# Mutating a helical minibinder against a STAS/SEC14 domain protein

The starting design is a 72-residue, three-helix minibinder that lays its second and third helices against a largely helical patch of a STAS/SEC14 domain-containing protein from Thalassomonas. All structures and outcomes here are computed, and none comes from a binding experiment.

Target: MPYFCTWEAKGVYLRFSGVVTLAEVTESDDAMYEDPRFADIDYFIWDASKVTSLSLSDTQVDITAVRDMRVSLKKDRLKCAFIATEQRLIKQLEQYLEKTKALKICWQMALFQDIDRARQWLSE

Starting design: DRERRERRLERAEEYLERIREAFQNGDPEEASELIERFLEAVEELFGGDEGSAIYRFLYSRLLDAIDEFRRR

The binder's second helix runs along target Val66, Arg67, Met69, Arg70, Leu73 and Lys74. Its third helix reaches from target Asp58 and Asp62 across Val66 to Leu103 and Lys104. Each step mutates the best design so far, the parent.

## Step 1: Arg56 to Leu

Binder Arg56, on the third helix, forms salt bridges with target Asp58 and Asp62, though it also lies near the positive Lys99. Leucine here is predicted to impair binding severely. No reliable pose emerges, probably because a hydrocarbon side chain cannot pair with those carboxylates.

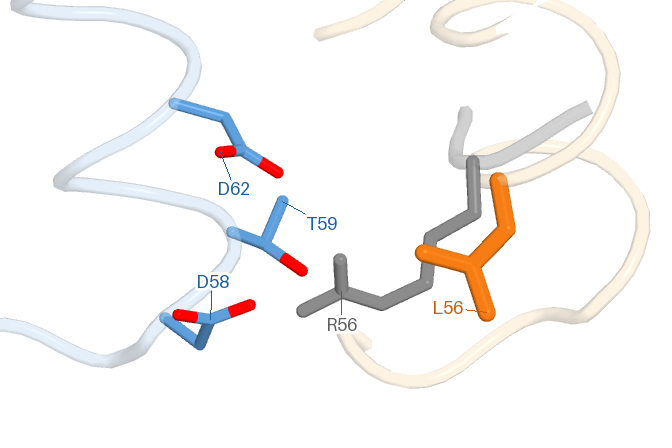
Arg56 to Leu near target Asp58, Thr59 and Asp62, with the old side chain gray, the new one orange and target residues blue. Throughout, dashed lines are the polar contacts of just the one model drawn; a bond that most other predictions lack is treated as absent in the text.

## Step 2: Ser32 to Gln, Tyr55 to Phe, Ile66 to Val

On the binder's second helix, Ser32 touches target Lys74. On its third, Tyr55 rests on target Thr59, Asp62 and Ile63, hydrogen bonding to the Ile63 backbone, and Ile66 meets target Met69 and Leu103. The triple mutant far outperforms the start in silico and becomes the parent.

Gln32 hydrogen bonds to the backbone of target Arg70 and lies against Arg70, Leu73 and Lys74. Phe55 keeps the ring's packing without the hydrogen bond, Val66 adds target Lys104, and binder Glu36 gains a salt bridge to target Arg70. Glutamine's longer reach may help, but the credit cannot be divided.

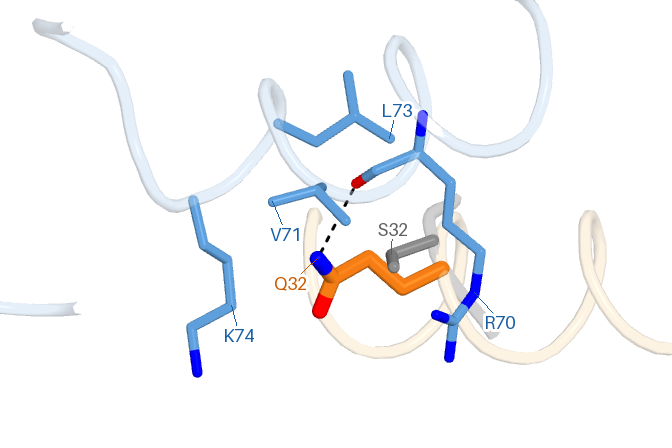
Ser32 to Gln among target Arg70, Val71, Leu73 and Lys74.

## Step 3: Tyr59 to Met

Binder Tyr59, in the middle of the third helix, covers target Asp62 and Val66. With methionine, the design is predicted to bind far worse. It has no dependable pose, suggesting that a flexible chain is a poor substitute for the broad ring.

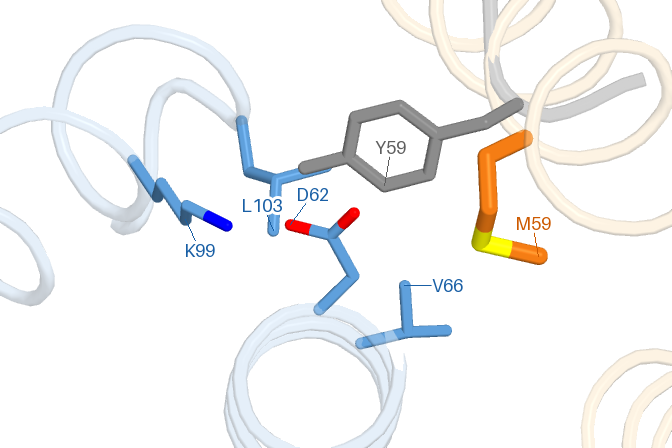
Tyr59 to Met near target Asp62, Val66, Lys99 and Leu103.

## Step 4: Tyr59 to His

The same tyrosine over target Asp62 and Val66 now becomes a smaller, more polar ring. This variant underperforms the parent in silico. His59 retains Asp62 but loses Val66, so aromaticity alone seems insufficient without the size to span both.

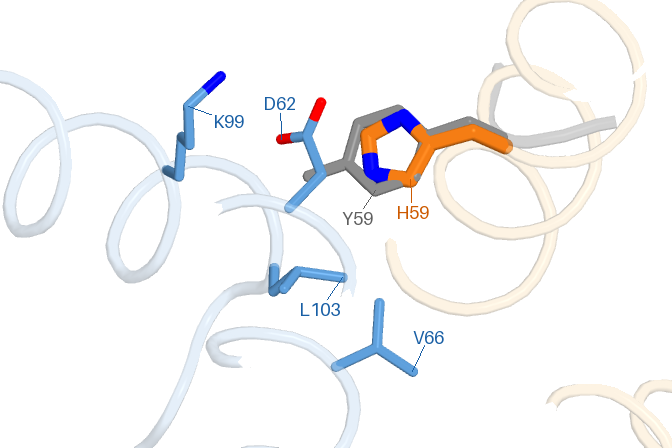
Tyr59 to His near target Asp62, Val66, Lys99 and Leu103.

## Step 5: Glu29 to Gln

Early in the binder's second helix, Glu29 lies against target Lys74 in a salt bridge. The amide is predicted to impair binding. Gln29 still hydrogen bonds to the lysine, and since the side chains are nearly the same shape, the missing charge is the likely cost.

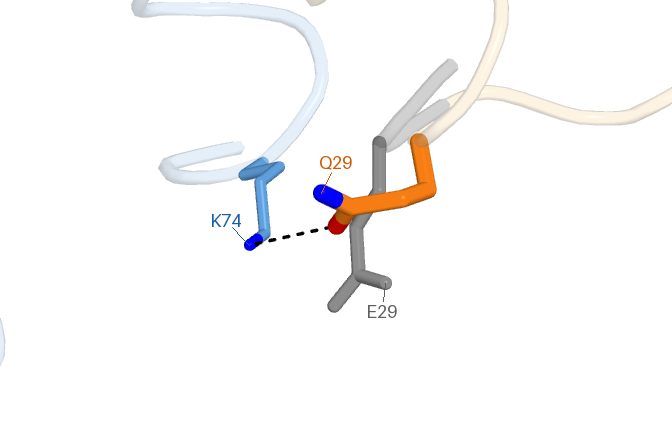
Glu29 to Gln beside target Lys74.

## Step 6: Phe55 to His, Phe69 to Tyr, Arg70 to Trp

All three sit on the binder's third helix. Phe55 covers target Thr59, Asp62 and Ile63, Phe69 has no lasting target contact, and Arg70 lies along target Lys104, hydrogen bonding to its backbone. Predicted binding is far worse, with no trustworthy pose. A polar ring beside target Ile63 could be responsible, though the other mutations cannot be excluded.

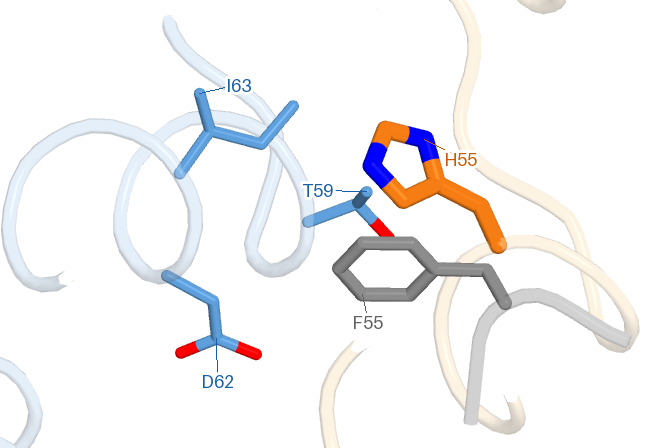
Phe55 to His near target Thr59, Asp62 and Ile63.

## Step 7: Glu29 to Asp, Gln32 to Arg, Asp67 to Lys

Binder Glu29 and Asp67 pair with target Lys74 and Lys104 respectively, while binder Gln32 holds the backbone of target Arg70. The combination underperforms in silico.

Asp29 and Lys67 make no stable target contact, and binder Pro28 leaves target Leu73. Arg32 keeps a backbone hydrogen bond but brings positive charge close to target Arg70 and Lys74. Lost salt bridges and added repulsion plausibly both contribute.

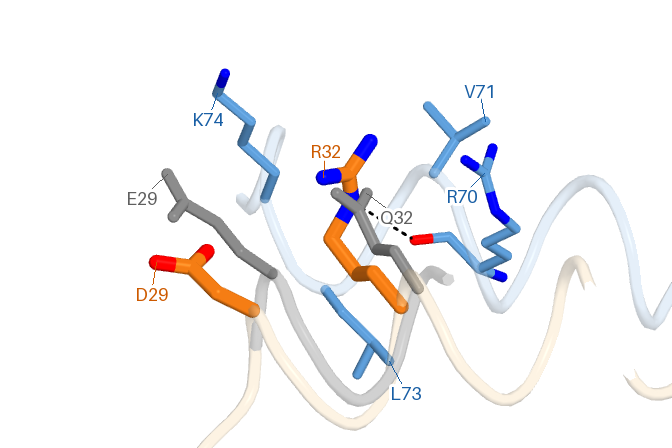
Gln32 to Arg and Glu29 to Asp near target Arg70, Val71, Leu73 and Lys74.

## Step 8: Leu63 to Phe

Binder Leu63, on the third helix, nestles against target Ala102 and Leu103. Phenylalanine is predicted to impair binding greatly. The complex cannot be placed with confidence, perhaps because this spot lacks room for a rigid ring.

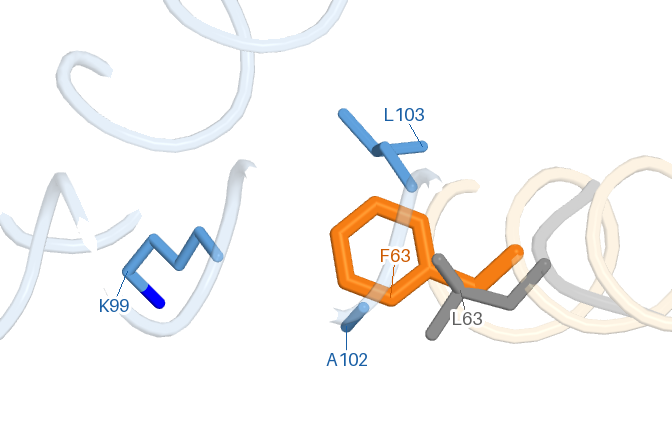
Leu63 to Phe near target Lys99, Ala102 and Leu103.

## Step 9: Phe55 to Tyr, Arg56 to Lys, Arg70 to Gln

Binder Phe55 sits on target Thr59, Asp62 and Ile63, binder Arg56 pairs with target Asp62, and binder Arg70 holds the target Lys104 backbone. This set is predicted to bind far worse and yields no convincing pose. Tyr55 was accommodated in the starting design, so suspicion falls more on the lost arginines, whose reach and hydrogen bonding neither replacement matches.

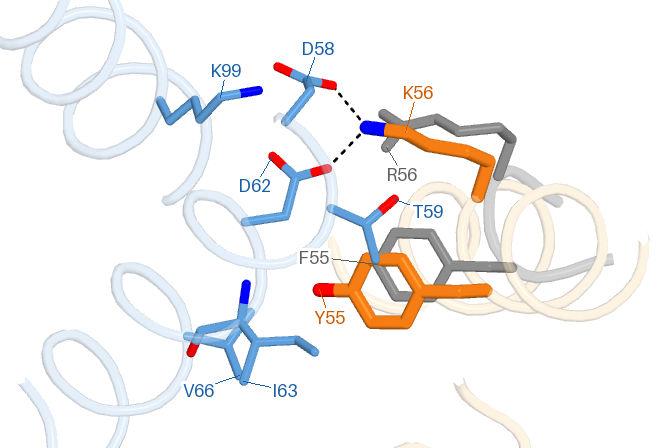
Phe55 to Tyr and Arg56 to Lys near target Asp58, Thr59, Asp62, Ile63, Val66 and Lys99.

## Step 10: Ala31 to Asp, Glu36 to Arg, Phe55 to Tyr

On the binder's second helix, Ala31 grazes target Leu73 and Glu36 pairs with target Arg70. Binder Phe55 still covers target Thr59, Asp62 and Ile63. In silico the variant underperforms badly, and its pose is unresolved. Turning an acid opposite an arginine into another arginine is a plausible cause, as is putting a charge near the leucine.

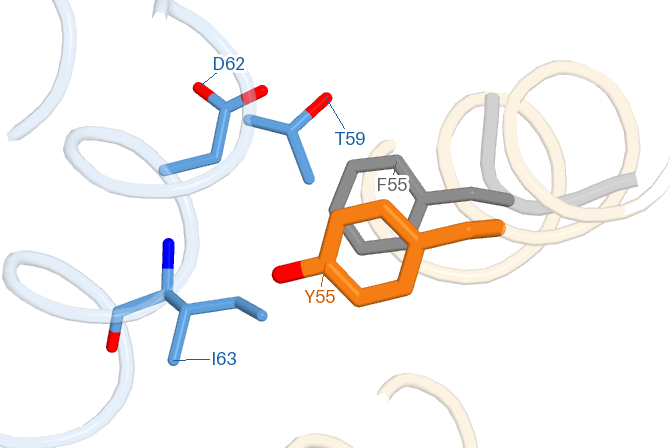
Phe55 to Tyr near target Thr59, Asp62 and Ile63, with the variant laid onto the earlier design's pose.

## Step 11: Phe46 to Glu

Binder Phe46, in the loop between the second and third helices, touches target Thr59 and Ile63. Glutamate is predicted to improve binding and is carried forward. Glu46 keeps only Thr59, while binder Tyr59 gains a hydrogen bond to target Asp62. A small adjustment of the pose may be involved, but the contacts do not clearly explain the gain.

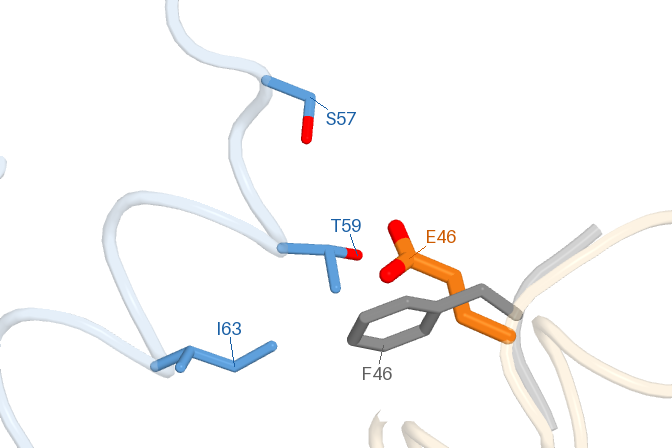
Phe46 to Glu near target Ser57, Thr59 and Ile63.

## Step 12: Arg2 to Glu, Gln32 to Glu, Phe55 to Leu

Binder Arg2, on the first helix, has no regular target contact. Binder Gln32 hydrogen bonds to the target Arg70 backbone, and Phe55 spans target Thr59, Asp62 and Ile63. Together the mutations are predicted to impair binding sharply.

Glu2 stays off the interface, Glu32 trades backbone hydrogen bonding for a salt bridge with target Arg70, and Leu55 reaches only Thr59. Binder Tyr59 picks up target Leu103 but loses its hydrogen bond, and binder Glu29 loses its salt bridge. The new ion pair apparently cannot offset these losses.

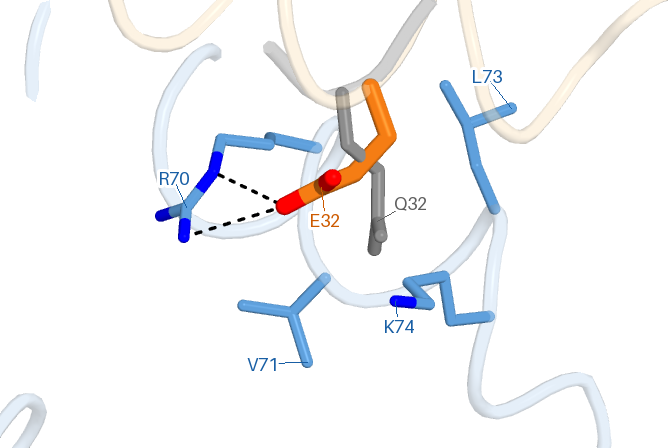
Gln32 to Glu among target Arg70, Val71, Leu73 and Lys74.

## Step 13: Glu29 to Asp, Leu39 to Val, Leu62 to Phe

Binder Glu29 pairs with target Lys74. Binder Leu39, on the second helix, touches target Val66 and Arg67, and Leu62, on the third, also meets target Val66. This variant outperforms in silico and becomes the parent.

Asp29 holds the salt bridge here, unlike in step 7, where the nearby Arg32 may have interfered. Val39 keeps only target Val66, while Phe62 bridges it and Leu103. Binder Val66 takes up target Met69 as binder Ile35 lets go of it. Shrinking one core side chain while enlarging another may give a closer fit, though no mutation is isolated.

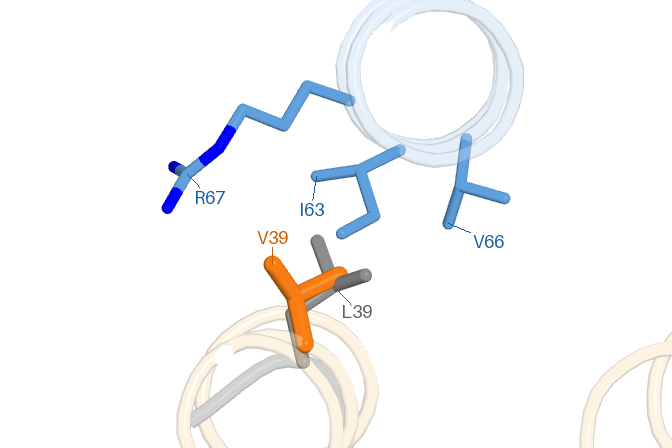
Leu39 to Val near target Ile63, Val66 and Arg67.

## Step 14: Tyr59 to Met

In the repacked parent, binder Tyr59 still lies across target Asp62 and Val66. The methionine variant is predicted to bind worse. Met59 keeps only Val66, and binder Arg56 loses its salt bridge to Asp62. Histidine kept the opposite half of the patch, so tyrosine's advantage is probably that it covers both.

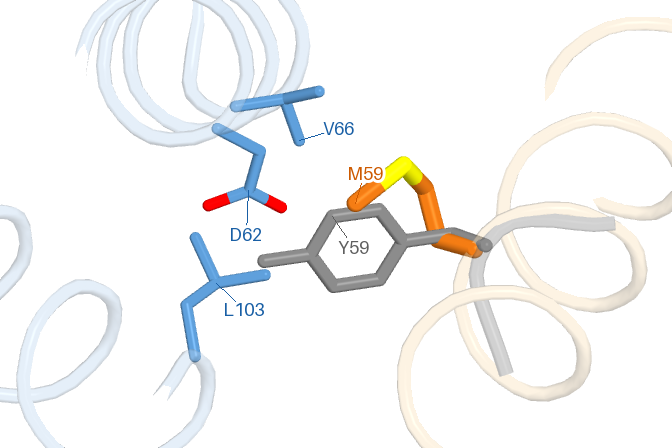
Tyr59 to Met near target Asp62, Val66 and Leu103.

## Step 15: Val42 to Leu, Asp49 to Pro, Arg70 to Tyr

Binder Val42, on the second helix, and Asp49, at the start of the third, lack persistent target contacts, whereas binder Arg70 holds the target Lys104 backbone. Predicted binding is essentially unchanged, and the parent stays. Leu42 and Pro49 remain off the interface, and Tyr70 leans on Lys104 without the hydrogen bond, which therefore looks dispensable here.

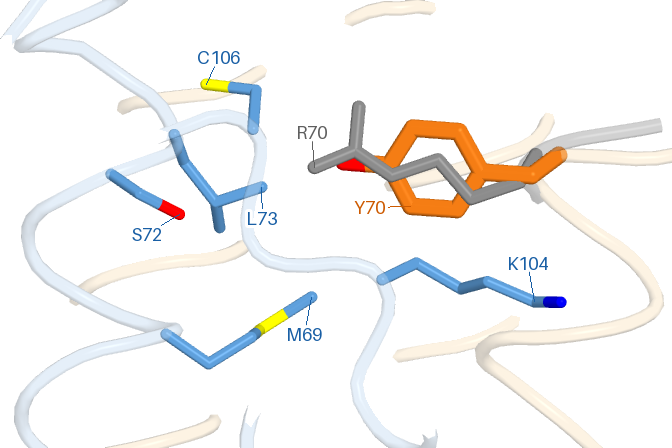
Arg70 to Tyr near target Met69, Ser72, Leu73, Lys104 and Cys106.

## Step 16: Asp29 to Tyr, Glu36 to Gly, Val39 to Pro

Along the binder's second helix, Asp29 pairs with target Lys74, Glu36 pairs with target Arg70, and Val39 touches target Val66. The mutant is predicted to bind far worse, with no credible pose. Both acids are gone, and glycine and proline probably destabilize the helix as well.

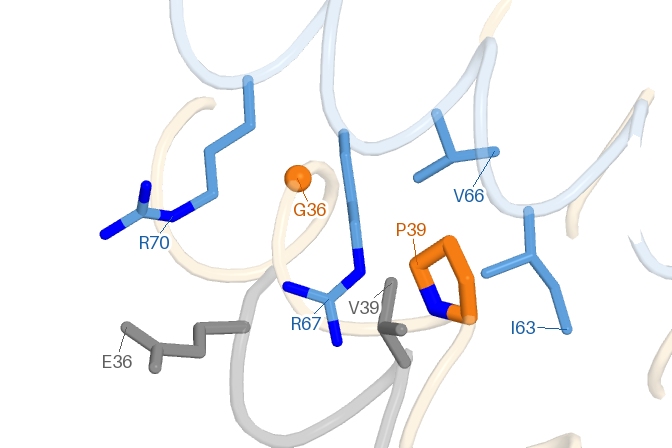
Val39 to Pro and Glu36 to Gly near target Ile63, Val66, Arg67 and Arg70, with the variant laid onto the earlier design's pose.

## Step 17: Gln32 to Arg, Glu46 to Ala, Tyr59 to Met

Binder Gln32 grips the target Arg70 backbone, Glu46 touches target Thr59, and Tyr59 covers target Asp62 and Val66. The trio underperforms by a wide margin in silico.

Arg32 sits by the like charges of target Arg70 and Lys74 without hydrogen bonding, Ala46 hardly reaches Thr59, and Met59 retains only Val66. Binder Asp29 and Arg56 lose their salt bridges. Repulsion likely compounds the cost already seen for methionine alone.

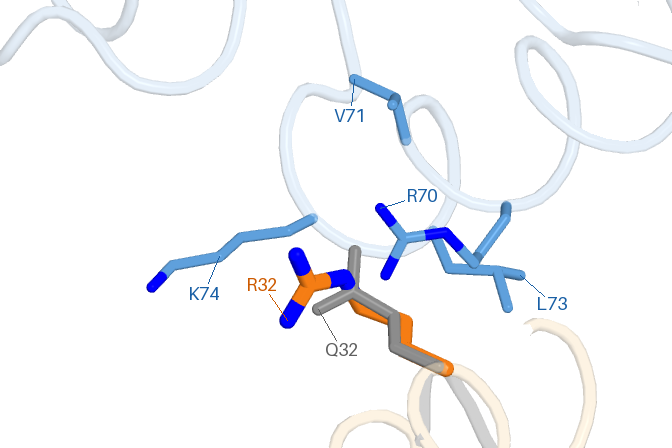
Gln32 to Arg among target Arg70, Val71, Leu73 and Lys74.

## Step 18: Gln32 to Ala, Glu46 to Ile, Asp67 to Arg

In the parent, binder Gln32 contacts target Arg70, Leu73 and Lys74, Glu46 meets target Thr59, and Asp67 pairs with target Lys104. The variant performs about equally in silico and is not kept.

Ala32 touches only Lys74, while Ile46 and Arg67 merely brush their partners. However, binder Pro28 regains target Leu73, and binder Glu50 hydrogen bonds to target Ser57 and Thr59. These gains may compensate, and none of the three replaced residues appears indispensable.

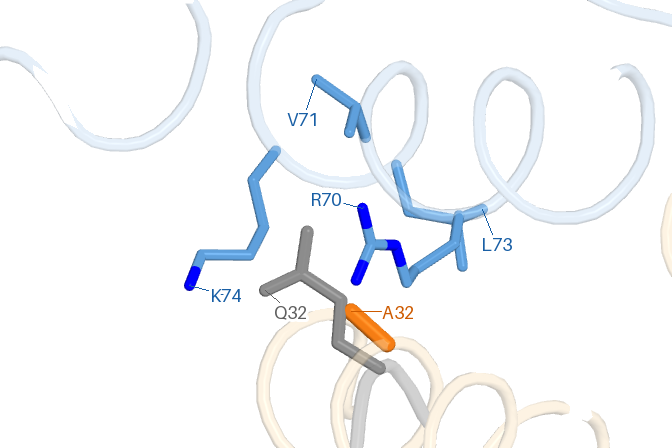
Gln32 to Ala among target Arg70, Val71, Leu73 and Lys74.

## Step 19: Pro28 to Trp

Binder Pro28, at the start of the second helix, only skims target Leu73 and Lys74. Tryptophan is predicted to leave binding much as it was, so the parent stands. Trp28 rests on Lys74, but extra bulk at this rim seems to add little.

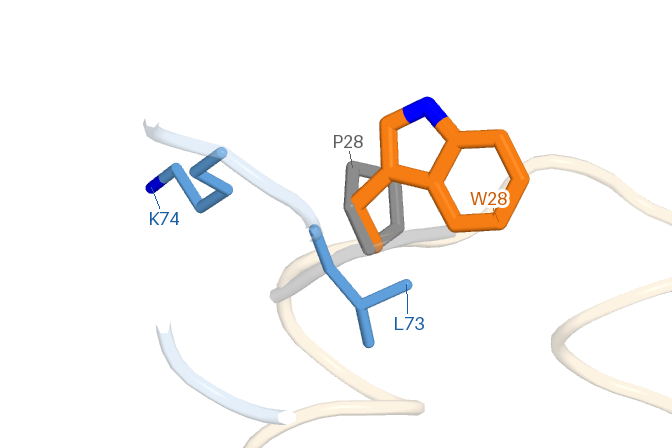
Pro28 to Trp near target Leu73 and Lys74.

## The final design and what the target favors

The best design is the one from step 13, carrying Asp29, Gln32, Val39, Glu46, Phe55, Phe62 and Val66. It has a confidently modelled interface and is predicted to bind far better than the start.

Final design: DRERRERRLERAEEYLERIREAFQNGDPDEAQELIERFVEAVEELEGGDEGSAIFRFLYSRFLDAVDEFRRR

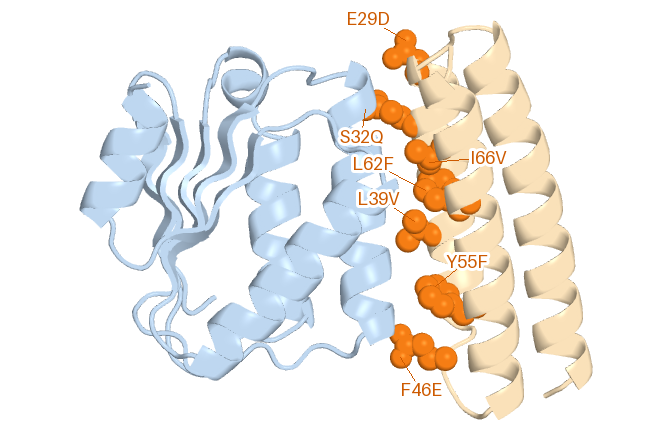
The whole final complex, with the target pale blue, the binder pale orange and side chains that differ from the start as orange spheres.

The predictions favor a closely fitted hydrophobic center over target Ile63, Val66, Met69 and Leu103. Single mutations argue for tyrosine at binder position 59 and leucine rather than phenylalanine at 63. Phe55, Phe62 and valines at 39 and 66 complete the binder's core, though their support comes from combined mutations.

Around that center, the models favor complementary charges: binder Arg56 against target Asp62, an acid at binder 29 against target Lys74 and, less directly tested, binder Glu36 against target Arg70. Binder Glu43 also pairs with target Arg67, but is never mutated. A neutral residue, glutamine in the best design, suits binder position 32, and glutamate is preferred to phenylalanine at 46. Binder positions 28, 67 and 70 look more forgiving.

The predictions disfavor positive charge facing target Arg70 and Lys74, smaller side chains at binder 55 and 59, removing the charge at 29 or 56, and probably helix breakers in the middle of the second helix.